# Exploring a minibinder's interface with galactose oxidase

The target is galactose oxidase from Agaricomycetes, possibly just one domain: MLHSSVETYKTEPFPSFGGTDGQYRYNDTWSFDLTTRKWSELTCIGFIPTPREGHAAALIDDVMYIFGGRGVDGRDLNDLAAFKLSNQRWYMFQKHGASSQRTLWTCYGFFR

The starting binder has 80 residues in three helices: SRLAIFIIIIEVLLENADNPEARELAERIAERLPDLLRRILRRARRARPRSREEREDRESIIRSAEYYLRLYEERRRRRQ

In silico complex, binder last:
Amino acid sequence: MLHSSVETYKTEPFPSFGGTDGQYRYNDTWSFDLTTRKWSELTCIGFIPTPREGHAAALIDDVMYIFGGRGVDGRDLNDLAAFKLSNQRWYMFQKHGASSQRTLWTCYGFFR
Amino acid sequence: SRLAIFIIIIEVLLENADNPEARELAERIAERLPDLLRRILRRARRARPRSREEREDRESIIRSAEYYLRLYEERRRRRQ
């Protein structure tokens, strides 16, 4: 079970996604239990990201975010995927580019 | 670097704001945005870059986080 680097901010239980064993790239999702110190594979639904390695990962609250990496065809990926632990569902979004700063301003007003 | 993913998360979710799922996730983060940006700043300022590329990434992350934190605080004060 080889996974790309997963960044966590404490000793909390956390999920992990994908990675490589040097031969294959995976798209499995696992959870590490800090009490038992054991990995368990999760059953997931939704838009599960394609097998990949070298992606960036972050856990914010109960949502794991995955960005980029390299797929089985060797191409760099530019999608953002989000995994909600609460319902074990994957979501996928595409990065579009250069207007992001204006979008953040719109979103700030959006939440008023 | 690993700190860049937080900026990317915010940007991608906001780019997809017409998607109800992206909007829901963005709303969850919005409550934490100032605290997240402050955490990013603390970690980036403590980072020990080992190359010119890493130094440039560190400075870019710091500039972006400071910029957005300033904008957030300005918008918040106007609402008061």
């Amino acid at each position: 079970m080889l996974h790309s680097s997963v960044e966590t901010y404490k000793t909390e239980p956390f999920p992990s996604f994908g990675g490589t064993d040097g031969q294959y790239r995976y798209n499995d999702t696992w959870s590490f239990d800090l009490t038992t110190r054991k990995w368990s594979e999760l059953t997931c639904i939704g838009f599960i990201p394609t097998p990949r390695e070298g992606h960036a990962a972050a856990l914010i609250d109960d949502v794991m975010y995955i960005f980029g990496g390299r797929g089985v065809d060797g191409r760099d990926l530019n999608d953002l995927a989000a995994f909600k632990l609460s319902n074990q569902r994957w979501y996928m979004f595409q990065k579009h580019g250069a207007s992001s700063q204006r979008t953040l301003w719109t979103c700030y007003g959006f939440f008023r | 670097s690993r700190l860049a993913i937080f900026i990317i998360i915010i940007e991608v979710l906001l780019e997809n704001a017409d998607n109800p799922e992206a909007r829901e996730l963005a709303e969850r983060i919005a409550e934490r945005l100032p605290d997240l940006l402050r955490r990013i700043l603390r970690r980036a300022r403590r980072a020990r870059p080992r190359s010119r590329e890493e130094r440039e990434d560190r400075e870019s992350i710091i500039r972006s986080a400071e910029y957005y934190l300033r904008l957030y605080e300005e918008r918040r004060r106007r609402r008061q």

At the site, the target's strands present Ala56 to Ala58, Ile60, Val63, Tyr65, Phe67, Leu80, Tyr91 and Phe93. Nearby lie its Asp61, Asp62, Lys84, Lys95 and His96, and its tail, from about Gln101 onward.

All structures and changes in binding here are computed, not measured. Each trial modifies the incumbent, the best design so far. Mutated residues belong to the binder, and the residues they touch belong to the target.

## Helix 1 and the strand surface

Ile9 rests on Tyr65, Glu15 lies against His96 and hydrogen-bonds to its backbone, and Glu27 grazes Phe110. How would you describe the impact of Ile9 to Arg, Glu15 to Lys and Glu27 to Gln? Strongly negative, the prediction says. No reliable binding arrangement emerges. Burying arginine's charge against an aromatic surface may be costly, though any of the mutations could contribute.

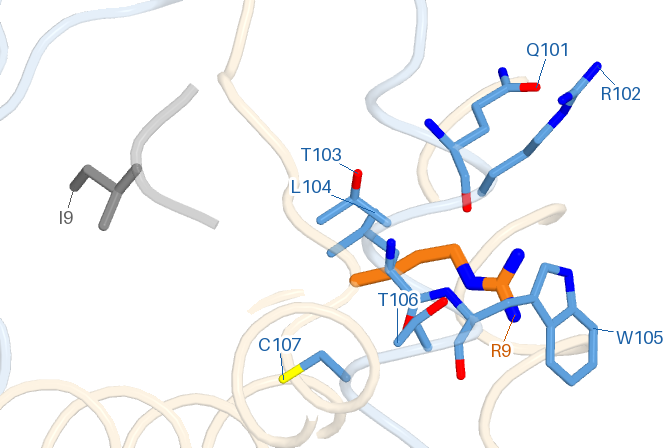
Ile9 to Arg, overlaid on the earlier pose near target Gln101 to Cys107, with the old side chain gray, the new orange and target residues blue. Dashes in these pictures mark polar contacts in a single prediction; the text goes by what most predictions agree on, which may be fewer bonds.

Glu11 brushes Leu104, Leu14 sits on Cys107, and Leu71 has no lasting partner. Do Glu11 to Asp, Leu14 to Gln and Leu71 to Phe tend to improve or spoil binding? They are predicted to improve it, and all carry forward. Asp11 skims Lys95 and Cys107, while Gln14 and Phe71 make no stable contact. The binder shifts, bringing its Ile7 onto Cys107, but the contacts do not explain the gain.

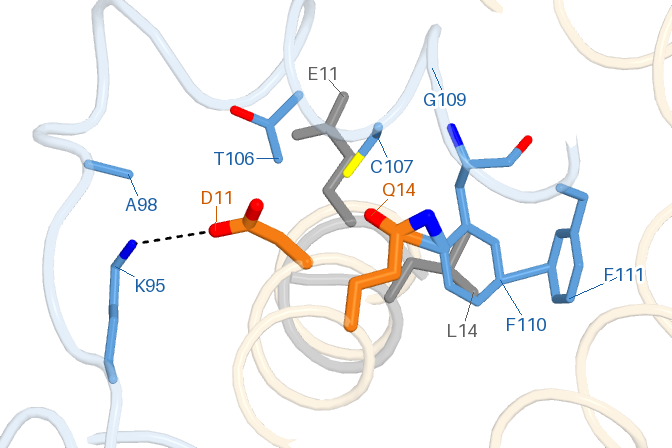
Glu11 to Asp and Leu14 to Gln near target Lys95, Cys107 and Phe110, with the old binder overlaid on the new pose.

Ile9 now touches Tyr65 and Leu80, and Arg43 grazes Glu7. Would a variant with Ile9 to Thr and Arg43 to Lys bind better or worse than the incumbent? Neither; it is modelled as about the same, and the incumbent stays. Thr9 keeps both partners, while Lys43 has none. Threonine branches like isoleucine, which may preserve the fit.

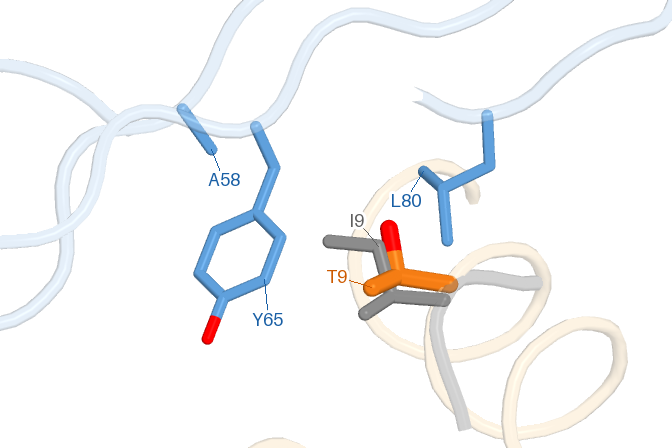
Ile9 to Thr beside target Ala58, Tyr65 and Leu80.

With Ile9 on those same partners, Asn19 brushes Phe93 and Ala22 rests against it. Would Ile9 to Leu, Asn19 to Glu and Ala22 to Pro make binding weaker or stronger? Much weaker, most likely. The model cannot place the binder confidently. Proline may distort helix 2 where it meets Phe93, so leucine cannot be blamed alone.

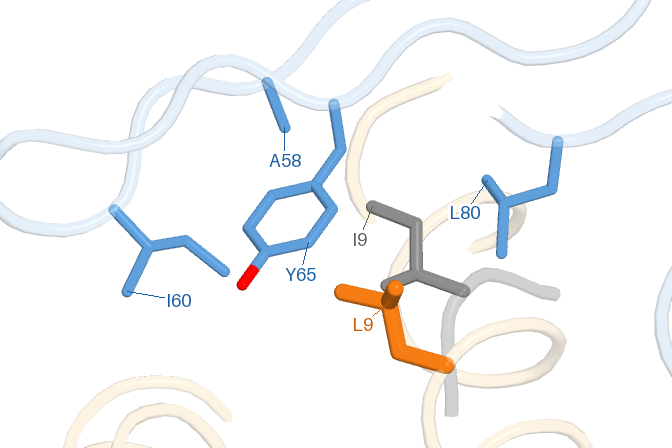
Ile9 to Leu among target Ala58, Ile60, Tyr65 and Leu80.

Phe6 covers Ala58 and Ile60, Asp11 skims Lys95 and Cys107, and Asn19 brushes Phe93. With Phe6 to Lys, Asp11 to Trp and Asn19 to Trp, would you call the result a stronger or weaker binder? Far weaker, by prediction, with no dependable pose. Lysine probably suits that nonpolar patch poorly, and two tryptophans may crowd its surroundings.

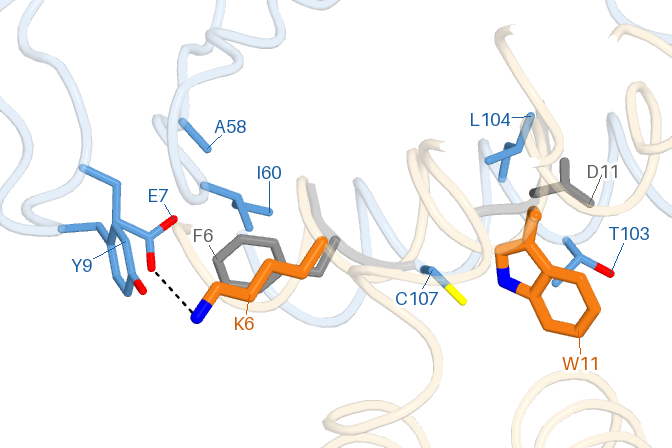
Asp11 to Trp and Phe6 to Lys near target Ala58, Ile60, Leu104 and Cys107.

## The His96 loop and the target's tail

Glu15 holds the backbone of His96, while Arg2 and Tyr67 lack steady partners. What is the impact of Arg2 to Asp, Glu15 to Trp and Tyr67 to Phe? Negative, most likely. The pose moves, and Trp15 lies against His96 and Gln101, still hydrogen-bonding to His96. Asp2 and Phe67 of the binder stay unengaged. Glutamate's backbone bond may be the more useful one.

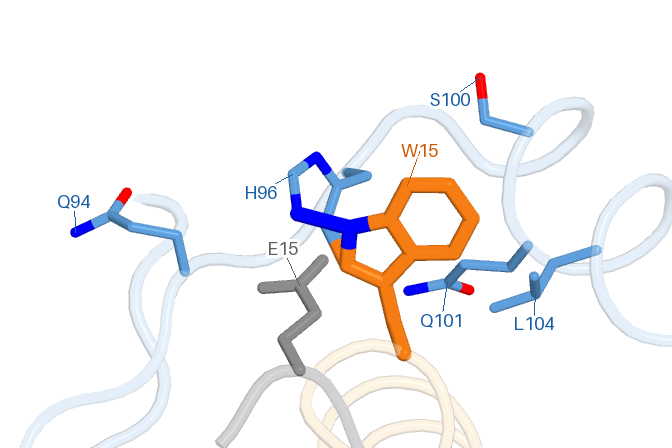
Glu15 to Trp near target His96 and Gln101, with the old binder overlaid on the new pose.

Phe6 covers Ala58 and Ile60, Ile9 meets Tyr65 and Leu80, and Tyr72 has no firm contact. Do Phe6 to Trp, Ile9 to Phe and Tyr72 to Met help or hurt? They are expected to hurt binding. Trp6 keeps its partners, Phe9 adds Ala58 and Phe67, and Met72 reaches Trp105. The larger rings may displace helix 1, consistent with the shifted pose.

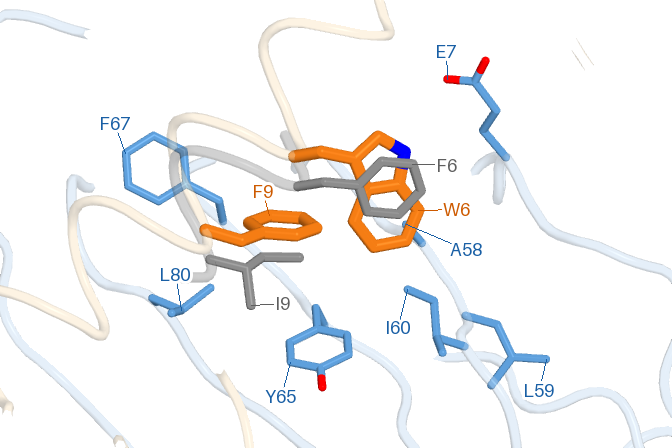
Ile9 to Phe and Phe6 to Trp against target Ala58, Ile60, Tyr65, Phe67 and Leu80.

Tyr68 just reaches Cys107, and Tyr72 remains free. Would Tyr68 to Phe with Tyr72 to Phe bind better or worse? About the same, as computed, so neither is kept. Phe68 settles on Leu104 and Cys107, and Phe72 on Phe111. Extra nonpolar contact with the tail apparently adds little here.

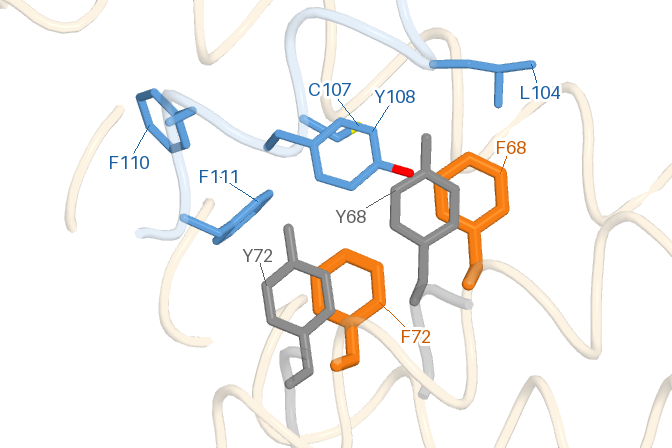
Tyr68 to Phe and Tyr72 to Phe beside target Leu104, Cys107 and Phe111.

## Around Leu80, Phe93 and the alanine strand

Leu13 nestles against Leu80 and Phe93, whereas Ile10 and Tyr67 have no regular partners. Would Ile10 to Leu, Leu13 to Trp and Tyr67 to Thr weaken or strengthen binding? Weaken it greatly, most likely. No credible pose results. Position 13 may need leucine's particular shape, though the other mutations could disturb the binder's fold.

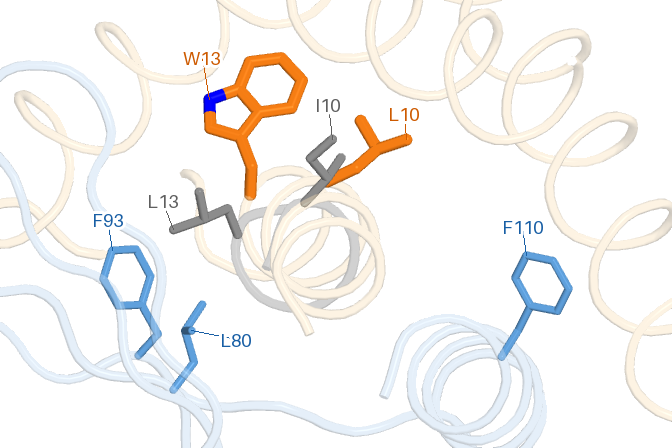
Leu13 to Trp and Ile10 to Leu near target Leu80, Phe93 and Phe110.

Ile9, on Tyr65, shares Leu80 with Leu13, on Phe93. Would Ile9 to Val and Leu13 to Tyr give a stronger or weaker binder? A much weaker one is predicted, again without a trustworthy pose. Since similarly sized threonine is tolerated at position 9, tyrosine is the likelier cause.

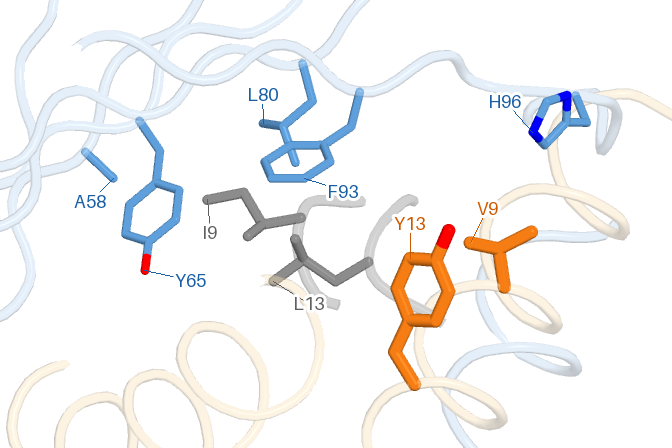
Ile9 to Val and Leu13 to Tyr, overlaid on the earlier pose near target Tyr65, Leu80 and Phe93.

Ile5 lies on Ala56 and Ala57, and Asp57 of the binder has no steady contact. How do Ile5 to Leu and Asp57 to Arg affect binding? Positively, most likely, and both join the incumbent. As the pose adjusts, Leu5 also covers Ala58, while Arg57 stays unengaged. Leucine may fit this shallow surface better and favors helices, but its effect is not isolated.

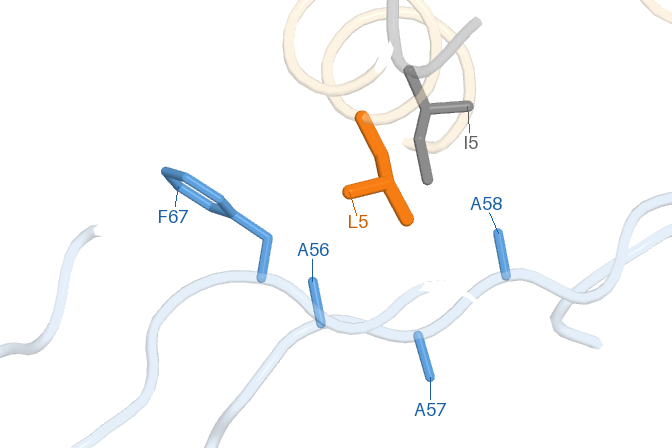
Ile5 to Leu over target Ala56, Ala57, Ala58 and Phe67.

## Helix 2 and the flanking aromatics

Neither Arg23 nor Tyr72 touches the target consistently. Do Arg23 to Glu and Tyr72 to Leu improve or spoil binding? They are predicted to spoil it. The binder shifts, Leu72 meets Tyr108, and Glu23 finds no partner. These contacts leave the loss unexplained.

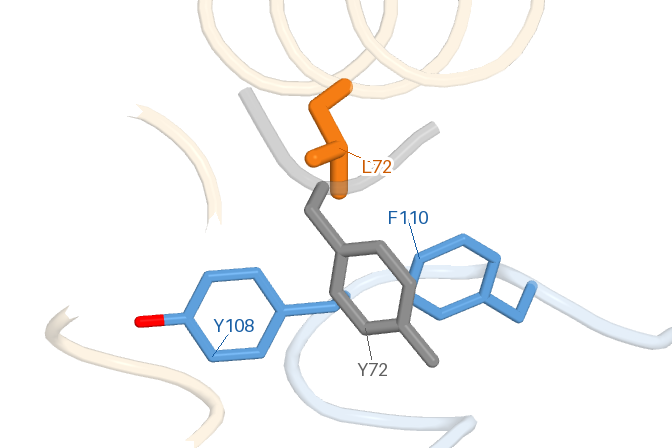
Tyr72 to Leu near target Tyr108 and Phe110, with the old binder overlaid on the new pose.

Leu13 contacts Leu80 and Phe93, and Ile29 contacts Ile60 and Tyr65. Would Leu13 to Val with Ile29 to Val bind better or worse? Far worse, in the model, which finds no convincing placement. Shortening both may leave gaps. Together with the aromatic variants, this suggests position 13 needs a close size match.

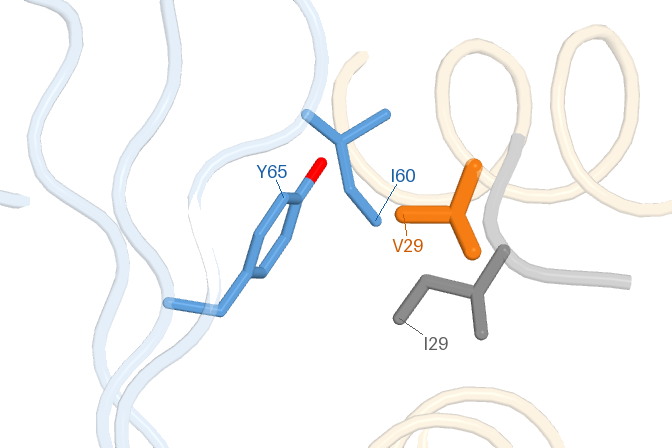
Ile29 to Val beside target Ile60 and Tyr65.

Ile8 rests on Phe67, Glu21 touches Tyr91 and forms a salt bridge with Lys84, and Ala26 grazes Phe111. Would Ile8 to Leu, Glu21 to Asp and Ala26 to Leu make binding weaker or stronger? Stronger, most likely, and all three are retained. In a shifted pose, Leu8 touches Phe67 and Lys95, Asp21 lies on Tyr91 and Phe93 without the salt bridge, and Leu26 reaches Phe110. Better packing plausibly outweighs the lost charge pair.

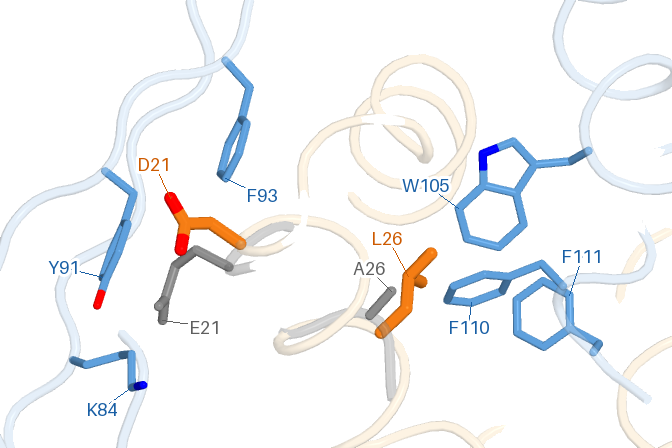
Glu21 to Asp and Ala26 to Leu near target Lys84, Tyr91, Phe93 and Phe110.

## The faces of helices 1 and 3

Leu5 spans Ala56 to Ala58, Ile9 rests on Tyr65, and Asp21 meets Tyr91 and Phe93. Would Leu5 to Glu, Ile9 to Glu and Asp21 to Met yield a stronger or weaker binder? Much weaker, by prediction, with no assured pose. Two carboxylates would probably lose their surrounding water against a largely nonpolar surface.

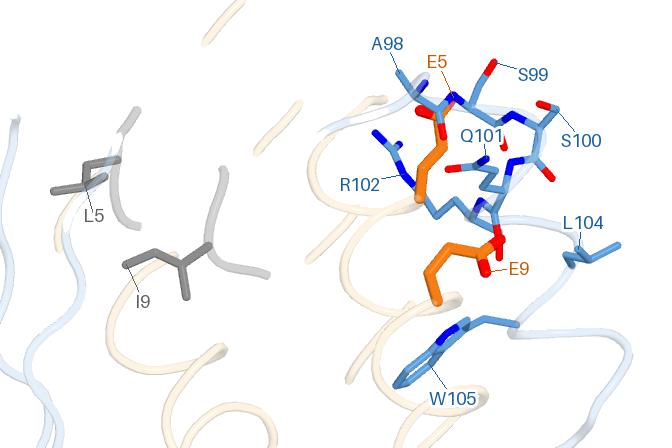
Leu5 to Glu and Ile9 to Glu, overlaid on the earlier pose near target Gln101, Arg102 and Trp105.

Leu8 touches Phe67 and Lys95, Ile9 touches Tyr65, and Tyr72 is free. What is the impact of Leu8 to Ala, Ile9 to Glu and Tyr72 to Phe? Severely negative, most likely. The placement is again uncertain. Alanine removes packing, and charge at position 9 is once more a suspect.

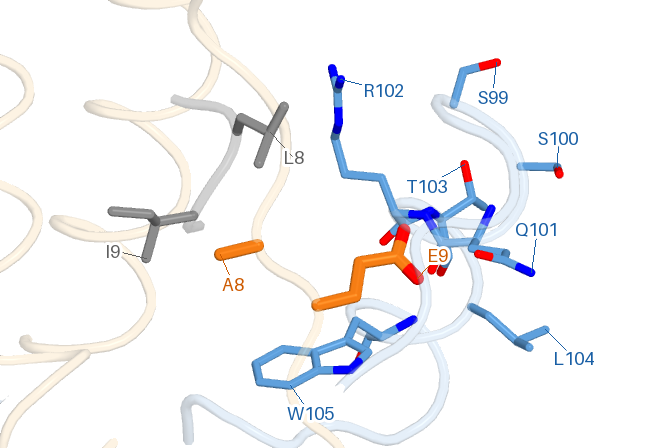
Ile9 to Glu and Leu8 to Ala, overlaid on the earlier pose near target Ser99 to Trp105.

Tyr67 now leans on Arg102 and Arg75 on Phe111, while Tyr72 has no partner. Do Tyr67 to Phe, Tyr72 to Phe and Arg75 to Leu help or hurt? They are expected to hurt binding, so the incumbent stands. Phe67 of the binder meets Trp105, Phe72 meets Phe111, and Leu75 touches Tyr108 and Phe111. The pose shifts and binder Leu13 leaves Tyr65, so tail contacts may come at the strands' expense.

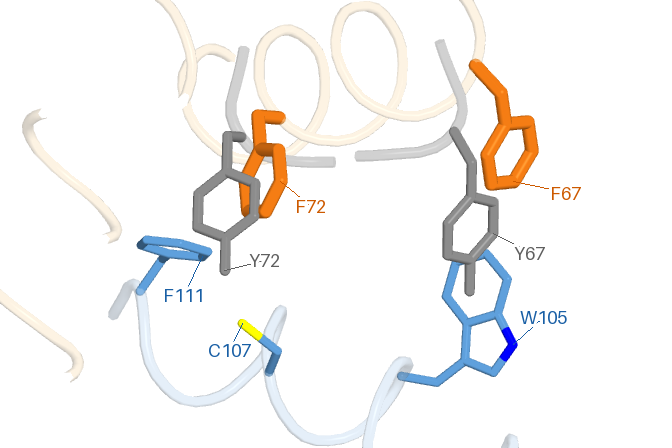
Tyr67 to Phe and Tyr72 to Phe near target Trp105, Cys107 and Phe111, with the old binder overlaid on the new pose.

## What this target wants

The best design carries Leu5, Leu8, Asp11, Gln14, Asp21, Leu26, Arg57 and Phe71. It has a confidently modelled interface and is predicted to bind far better than the start: SRLALFILIIDVLQENADNPDARELLERIAERLPDLLRRILRRARRARPRSREERERRESIIRSAEYYLRFYEERRRRRQ

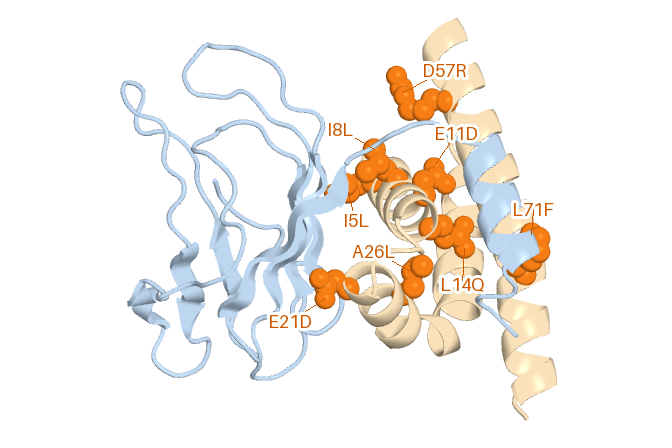
The final complex, with the target pale blue, the binder pale orange and side chains that differ from the start as orange spheres.

The predictions favor a nonpolar face on helix 1: Leu5 and Phe6 over the target's alanine strand, Leu8 on its Phe67, a compact uncharged residue at position 9 on its Tyr65, and Leu13 between its Tyr65 and Phe93. On helix 2, Ala22 and Leu25 cover target Phe93, and Leu26 reaches target Phe110.

Polar side chains suit the rim. Binder Glu15 and Asn16 hydrogen-bond to the target backbone at His96 and Gln94. Binder Arg2, Asp11, Glu24, Arg28 and Arg32 pair with target Glu7, Arg102, Lys84, Asp62 and Asp61, respectively.

Although mutations were always tried in combination, the predictions argue against charge at binder positions 5, 6 and 9, resizing Leu13, and proline at 22. They also give no reward for making helix 3 more hydrophobic where it meets the target's tail.